The target was the CULT domain-containing protein from Solidesulfovibrio.

Target sequence: MVCAACRLMITAPSWRVAVAGTHRHVFANPLGHVFEIGCFAAAPGCAAIGSATSDFSWFPGTLWQAAVCVACGRHLGWRYVQSDGGTFFGLILNRLHQMPENLA

Starting nanobody, numbered sequentially: QVQLQESGGGLVQPGGSLRLSCAASGSTSGIEIMGWYRQDPGKGRELVALIFDNGSTHYAGSVKGRFTISRDNAKNTVYLEMSSLKPEDTAVYYCNARRFVFGQPADTFWGQGTQVTVSS

Here is the predicted structure of the unmutated complex.
Amino acid sequence: MVCAACRLMITAPSWRVAVAGTHRHVFANPLGHVFEIGCFAAAPGCAAIGSATSDFSWFPGTLWQAAVCVACGRHLGWRYVQSDGGTFFGLILNRLHQMPENLA
Amino acid sequence: QVQLQESGGGLVQPGGSLRLSCAASGSTSGIEIMGWYRQDPGKGRELVALIFDNGSTHYAGSVKGRFTISRDNAKNTVYLEMSSLKPEDTAVYYCNARRFVFGQPADTFWGQGTQVTVSS
Repeated sequence: MVCAACRLMITAPSWRVAVAGTHRHVFANPLGHVFEIGCFAAAPGCAAIGSATSDFSWFPGTLWQAAVCVACGRHLGWRYVQSDGGTFFGLILNRLHQMPENLA
Repeated sequence: QVQLQESGGGLVQPGGSLRLSCAASGSTSGIEIMGWYRQDPGKGRELVALIFDNGSTHYAGSVKGRFTISRDNAKNTVYLEMSSLKPEDTAVYYCNARRFVFGQPADTFWGQGTQVTVSS
């Protein structure tokens, strides 16, 4: 799965995970912007930027940072840190393009 | 409001070096990405380099190994060290800053540009 703006490899379907019962979520932020996100265990093409915060987190008990494409800086979603130290990415699905990849 | 002021451009011979500076002033909180773009007449702006608030960097392939982006957080200033300059590097160079609020892009700021000319 590649960045829609610059085609950098971001993540893969094999990294999909369920968080809070599902892989896919639709959330609104405090500004009223609606995002459809997919949860991924890893996103090597993302950089996590800004200070980690729990403010307005869609996943209770987590800290989050904005996640951007390492090549072009396009906002792709958020990196979350769970209370046990585990991490996942909530990536905005319409900002990724799916590419053919090997079967797991 | 954020103002970006570029400096350090000029005329240089091929193989020469220049250091560009970009000073940010005003309400700079939330600026998480800064970078340099360049533009030839009649073309769009081309990404040259990015620096993220976590210290990581990215370079366009055409400048990798010759250009270095860095940041002085105390001065809110970003630098572009340019070495081994080529005539193809001739362009107007623009500083860019991106503000994030609530974990998403809020504002983008551009400088006025500084001319770099590489010619014998």

All structures and binding effects here, however plausible, were computed rather than measured.

## Candidate 1

Substitution set F52Y, H58R, R98K was predicted to fall far below the template, the best design so far and initially the starting nanobody. No reliable pose emerged. In the template, binder Phe52 lay against target Ile49, Val68, Val70 and Gly73, while binder His58 and Arg98 hydrogen-bonded to the target backbone at Ala71 and Cys72/Gly73, respectively. The added hydroxyl or either altered donor could have been responsible.

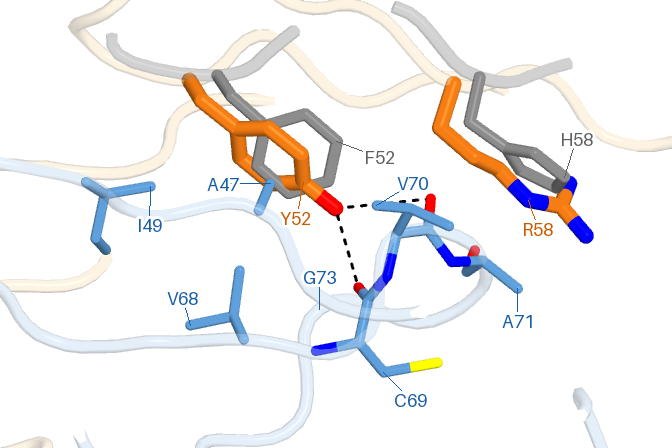
F52Y and H58R near target Ile49, Val70 and Ala71, with old side chains gray, new ones orange and target residues blue. Dashes in these pictures mark polar contacts in a single prediction; only those that persist from model to model count as bonds in the text.

## Candidate 2

The short version for L50N, D53Q, H58I: likely much worse predicted binding. The binder's placement became uncertain. Its CDR2 had touched target Cys72 through Leu50 and bonded to the Gly50 and Ala71 backbone through Asp53 and His58. Asparagine made a nonpolar contact polar, and isoleucine offered no side-chain hydrogen bond.

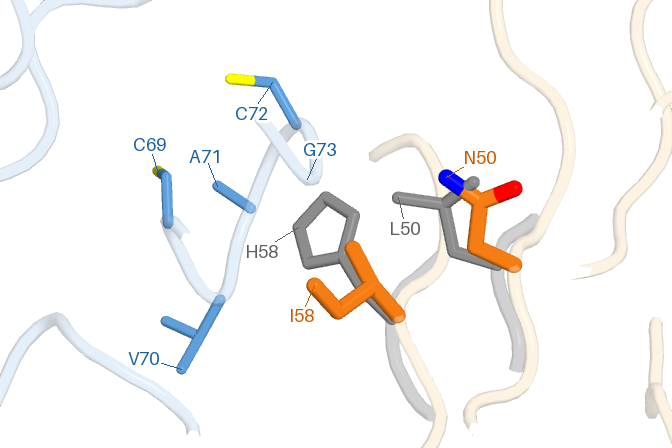
H58I and L50N, overlaid on the template pose, near target Ala71 and Cys72.

## Candidate 3

With I33L, F100Y, P105M, predicted affinity dropped sharply. No dependable complex was modelled. Binder Ile33 and Phe100 had shared target Ile49 and Val68, and Pro105 had rested on target His75. Even conservative changes may have crowded this hydrophobic patch, although losing proline's rigidity was another possibility.

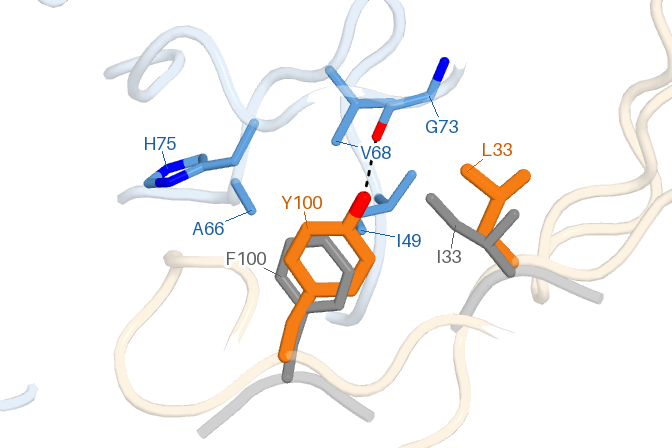
F100Y and I33L beside target Ile49, Val68 and His75.

## Candidate 4

Set F100M, F102I, G103N greatly underperformed the template in prediction. The pose was unresolved. CDR3 lost two rings, one of which, Phe102, had covered target Leu31 and Phe56. Binder Gly103 had made backbone hydrogen bonds to target His75 and Trp78, perhaps in a conformation that a side chain would hinder.

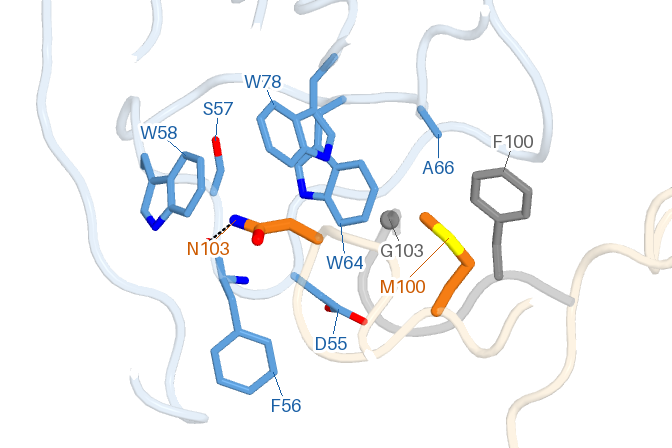
G103N and F100M near target Phe56, Trp64 and Trp78.

## Candidate 5

For D53W, R98K, F102L, much weaker binding was expected. No convincing arrangement was found. Tryptophan added bulk where binder Asp53 had met target Ile49 and Gly50, lysine offered fewer hydrogen-bond donors than Arg98, and leucine removed the ring beside target Phe56. Their effects could not be separated.

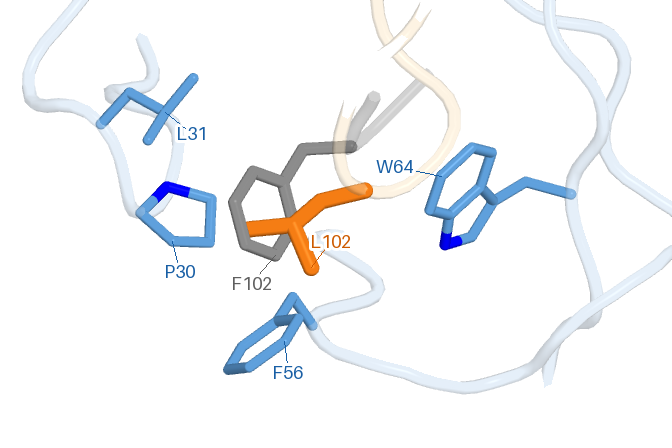
F102L near target Pro30, Leu31 and Phe56.

## Candidate 6

As a result of L50I, F52D, F100D, modelled affinity decreased steeply. Docking became unreliable. Both binder phenylalanines had covered target Ile49 and Val68, and burying carboxylates there would probably be costly. Any effect of isoleucine beside target Cys72 was obscured.

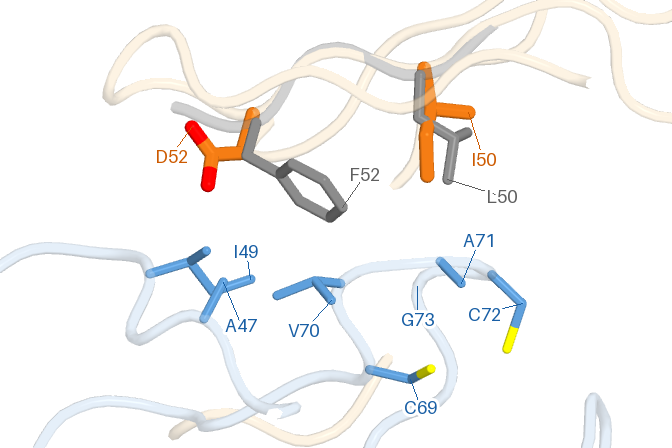
F52D and L50I, overlaid on the template pose, near target Ile49, Val70 and Cys72.

## Candidate 7

Set H58W, R98E, G103M stood far below the template in prediction. It yielded no trustworthy pose. All three binder positions had supplied hydrogen bonds. Glutamate could not replace arginine as a donor to the target's Cys72 and Gly73 backbone, and the other two substitutions added bulk.

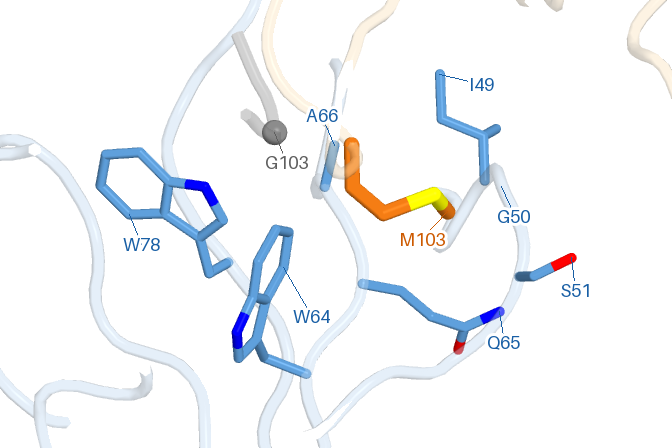
G103M, overlaid on the template pose, near target Trp64, Ala66 and Trp78.

## Candidate 8

In brief, I33E gave far poorer predicted binding. This substitution alone left the pose undefined. Binder Ile33, in CDR1, had nestled against target Ile49, Val68 and Gly73, a surface that presumably could not compensate a buried charge.

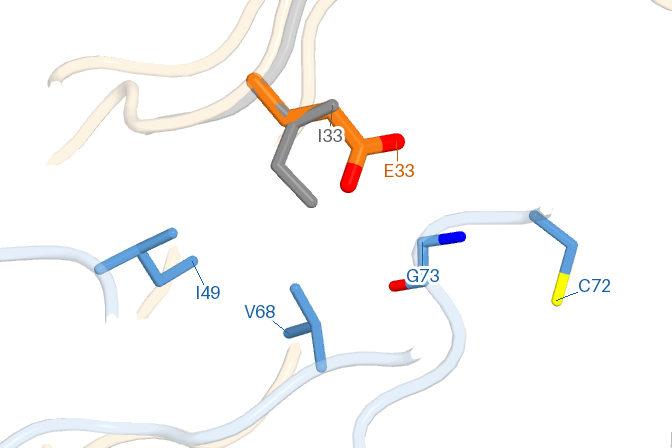
I33E, overlaid on the template pose, near target Ile49, Val68 and Gly73.

## Candidate 9

With F102V, computed affinity fell heavily. The binder had no settled placement. Valine was still hydrophobic, but probably too small to span target Leu31 and Phe56 as the ring had. The earlier candidates with isoleucine or leucine here were consistent with a need for an aromatic side chain.

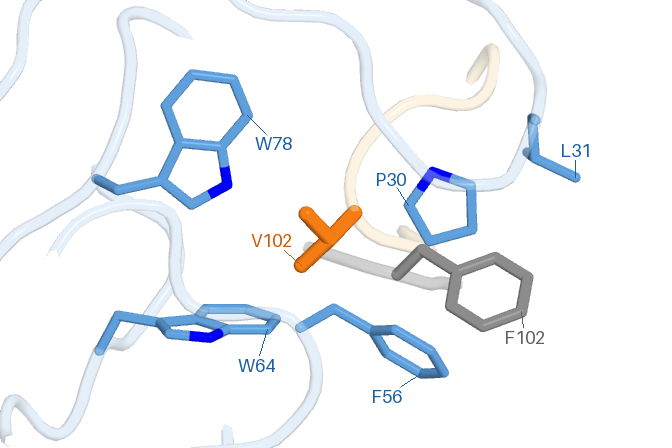
F102V, overlaid on the template pose, near target Leu31 and Phe56.

## Candidate 10

R98L was predicted to underperform the template by a wide margin. No credible pose remained. Leucine could not reproduce the hydrogen bonds from binder Arg98 to the target's Cys72–Gly73 loop. Together with the sets containing lysine or glutamate, this suggested that arginine's reach and guanidinium group mattered.

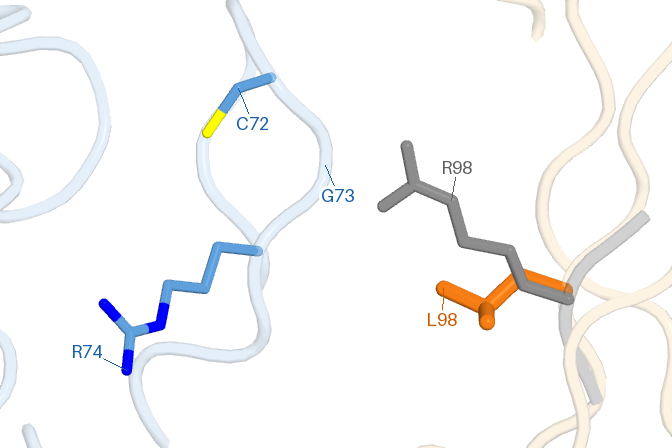
R98L beside target Cys72, Gly73 and Arg74.

## Candidate 11

The short version for Q104E: likely better binding in the model. Binder Gln104 had hydrogen-bonded to target Asn29 and His33. Glutamate kept both bonds and also pressed against His33. A carboxylate of nearly the same shape may have been a better acceptor for these strand residues. This candidate became the template.

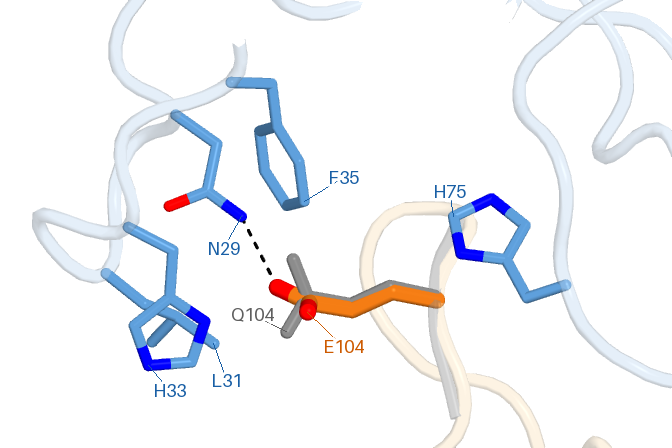
Q104E near target Asn29, His33 and Phe35.

## Candidate 12

After A106L, predicted affinity roughly held. Binder Ala106 had made no persistent contact, whereas leucine reached target Leu31. The extra hydrophobic contact brought no clear gain, so the template kept alanine.

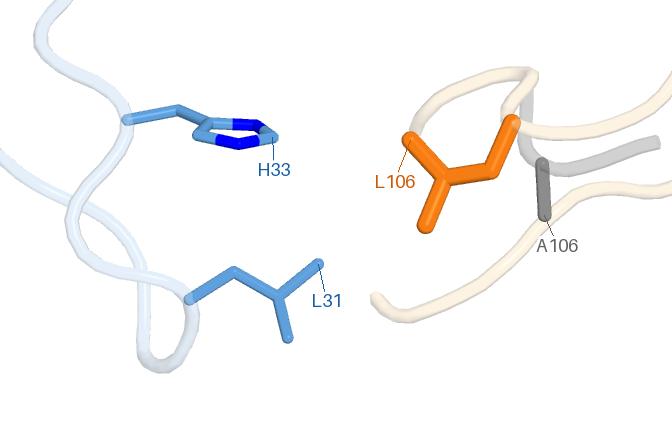
A106L near target Leu31 and His33.

## Candidate 13

D107E underperformed the template in prediction and was dropped. Neither aspartate nor glutamate at this CDR3 position touched the target consistently, so the contacts did not explain the loss.

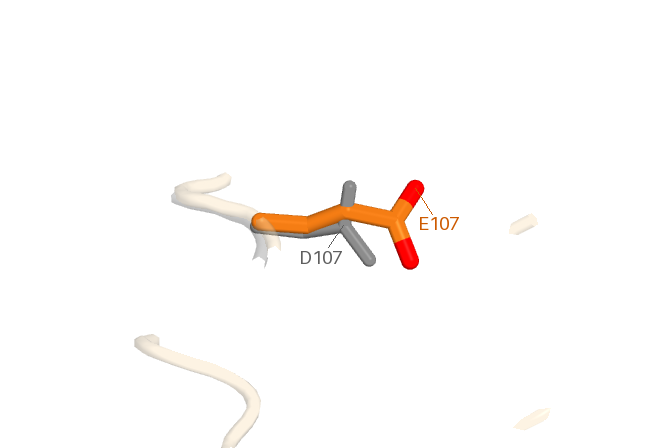
D107E, with no target residue close enough to be drawn.

## Candidate 14

For E32G, V101I, E104Q, worse binding was predicted. Glycine nearly lost the contact that binder Glu32 had made with target Ile49, and position 101 stayed off the target. Gln104 kept its hydrogen bonds but stopped packing against His33, reversing the earlier gain. Binder Arg98 also lost packing with target Gly73, and Phe100 with Ala66 and His75, suggesting a broader loosening. The template was retained.

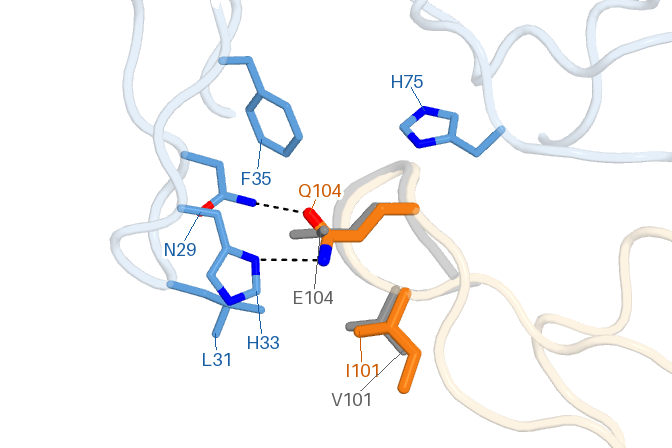
E104Q and V101I, with target Asn29, Leu31 and His33.

## Candidate 15

As a result of E32L, H58N, P105L, predicted affinity increased. Binder Leu32 touched target Gly50 as well as Ile49, plausibly suiting that nonpolar spot better than glutamate. Asn58 preserved the backbone bond to target Ala71 and also met Val70. Leu105, however, only grazed target His75, where proline had packed. No single substitution could be credited, and all three entered the template.

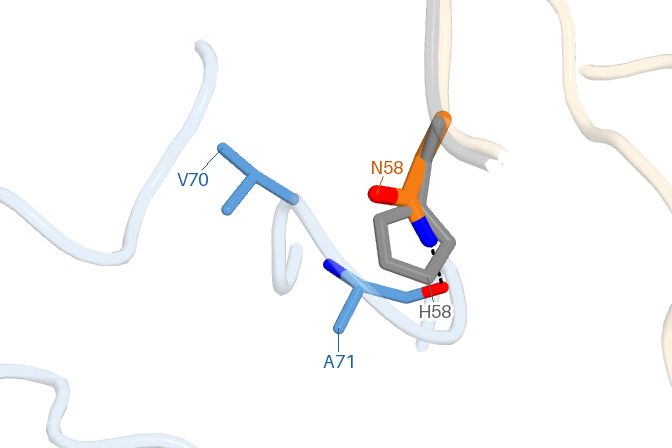
H58N beside target Val70 and Ala71.

## Candidate 16

Set S56G, F102Y, A106L outperformed the template in prediction. Glycine gave up binder Ser56's faint contact with target Ala47. Tyr102 kept an aromatic ring against target Pro30, Leu31 and Phe56, and Leu106 again reached Leu31. Binder Glu104 and Leu105 both gained packing on target His75, so CDR3 may have seated more closely. A106L alone had been neutral on an earlier template, and the source of the gain remained uncertain. All three were carried forward.

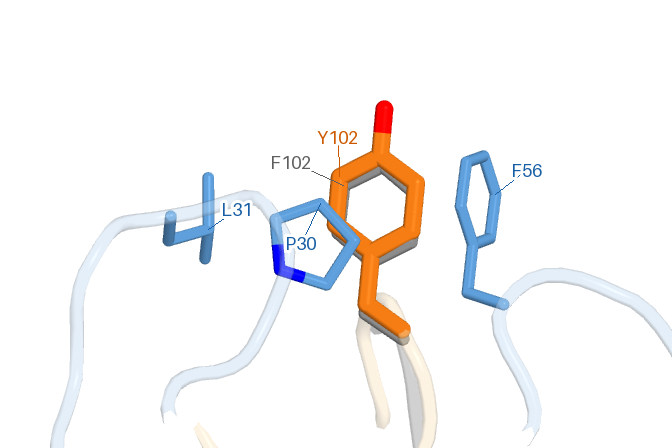
F102Y against target Pro30, Leu31 and Phe56.

## Candidate 17

In short, V101D left predicted binding about the same. Binder Val101 had only brushed target Leu31, and aspartate made no lasting contact, while Leu105 lost its packing on target His75. The charge was probably tolerated because this position was peripheral. The template kept valine.

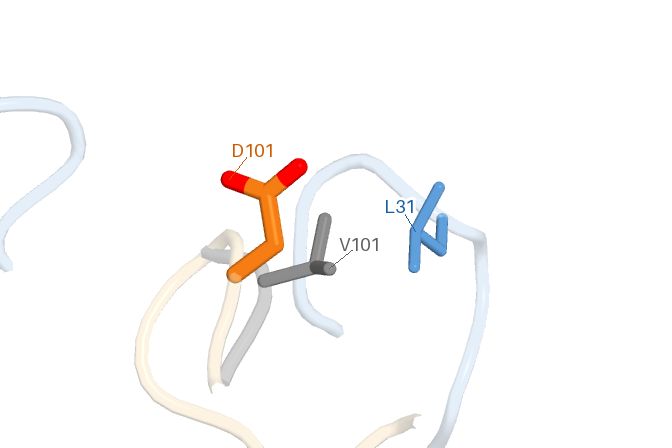
V101D near target Leu31.

## Candidate 18

With L32N, L50W, D53Y, expected affinity decreased greatly. The pose could no longer be trusted. Asparagine replaced binder Leu32's nonpolar contact with target Ile49 and Gly50, while large rings replaced Leu50 beside target Cys72 and Asp53 beside Gly50. Crowding was a plausible cause, though untested separately.

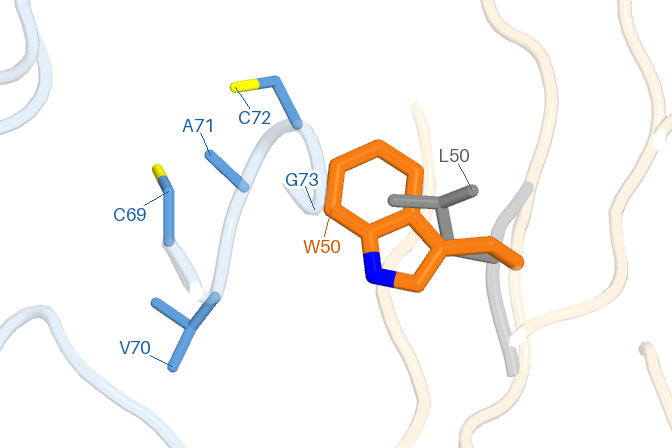
L50W, overlaid on the template pose, near target Ala71, Cys72 and Gly73.

## The final design

Candidate 16 was the best overall, with a confidently modelled interface and far better predicted binding than the start. It carried E32L, S56G, H58N, F102Y, Q104E, P105L and A106L.

Final sequence: QVQLQESGGGLVQPGGSLRLSCAASGSTSGILIMGWYRQDPGKGRELVALIFDNGGTNYAGSVKGRFTISRDNAKNTVYLEMSSLKPEDTAVYYCNARRFVYGELLDTFWGQGTQVTVSS

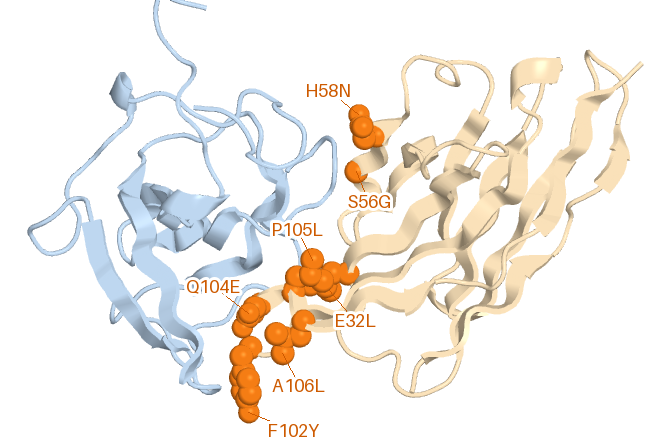
The final complex, with the target pale blue, the binder pale orange and side chains that differ from the start as orange spheres.

## What the target wanted

The predictions favored hydrophobic cover for target Ile49 and Val68, supplied by binder Ile33, Phe52 and Phe100, with Leu32 alongside and Leu50 against target Cys72. A second patch, target Pro30, Leu31 and Phe56, favored an aromatic ring at binder position 102.

Around these patches, the favored designs bonded to the target backbone through binder Asp53, Asn54, Asn58 and Arg98. They kept Gly103 against target His75 and Trp78, and placed Glu104, the only improvement isolated by a single substitution, against target Asn29 and His33.

The predictions argued against charge in the hydrophobic core, a small aliphatic residue at 102, replacing Arg98 and lengthening Asp107. Sets that altered binder positions 50, 52, 53, 100 or 103 also fared badly, though individual blame was uncertain. Peripheral positions 101 and 106 tolerated change, but neither gave a predicted gain when substituted alone.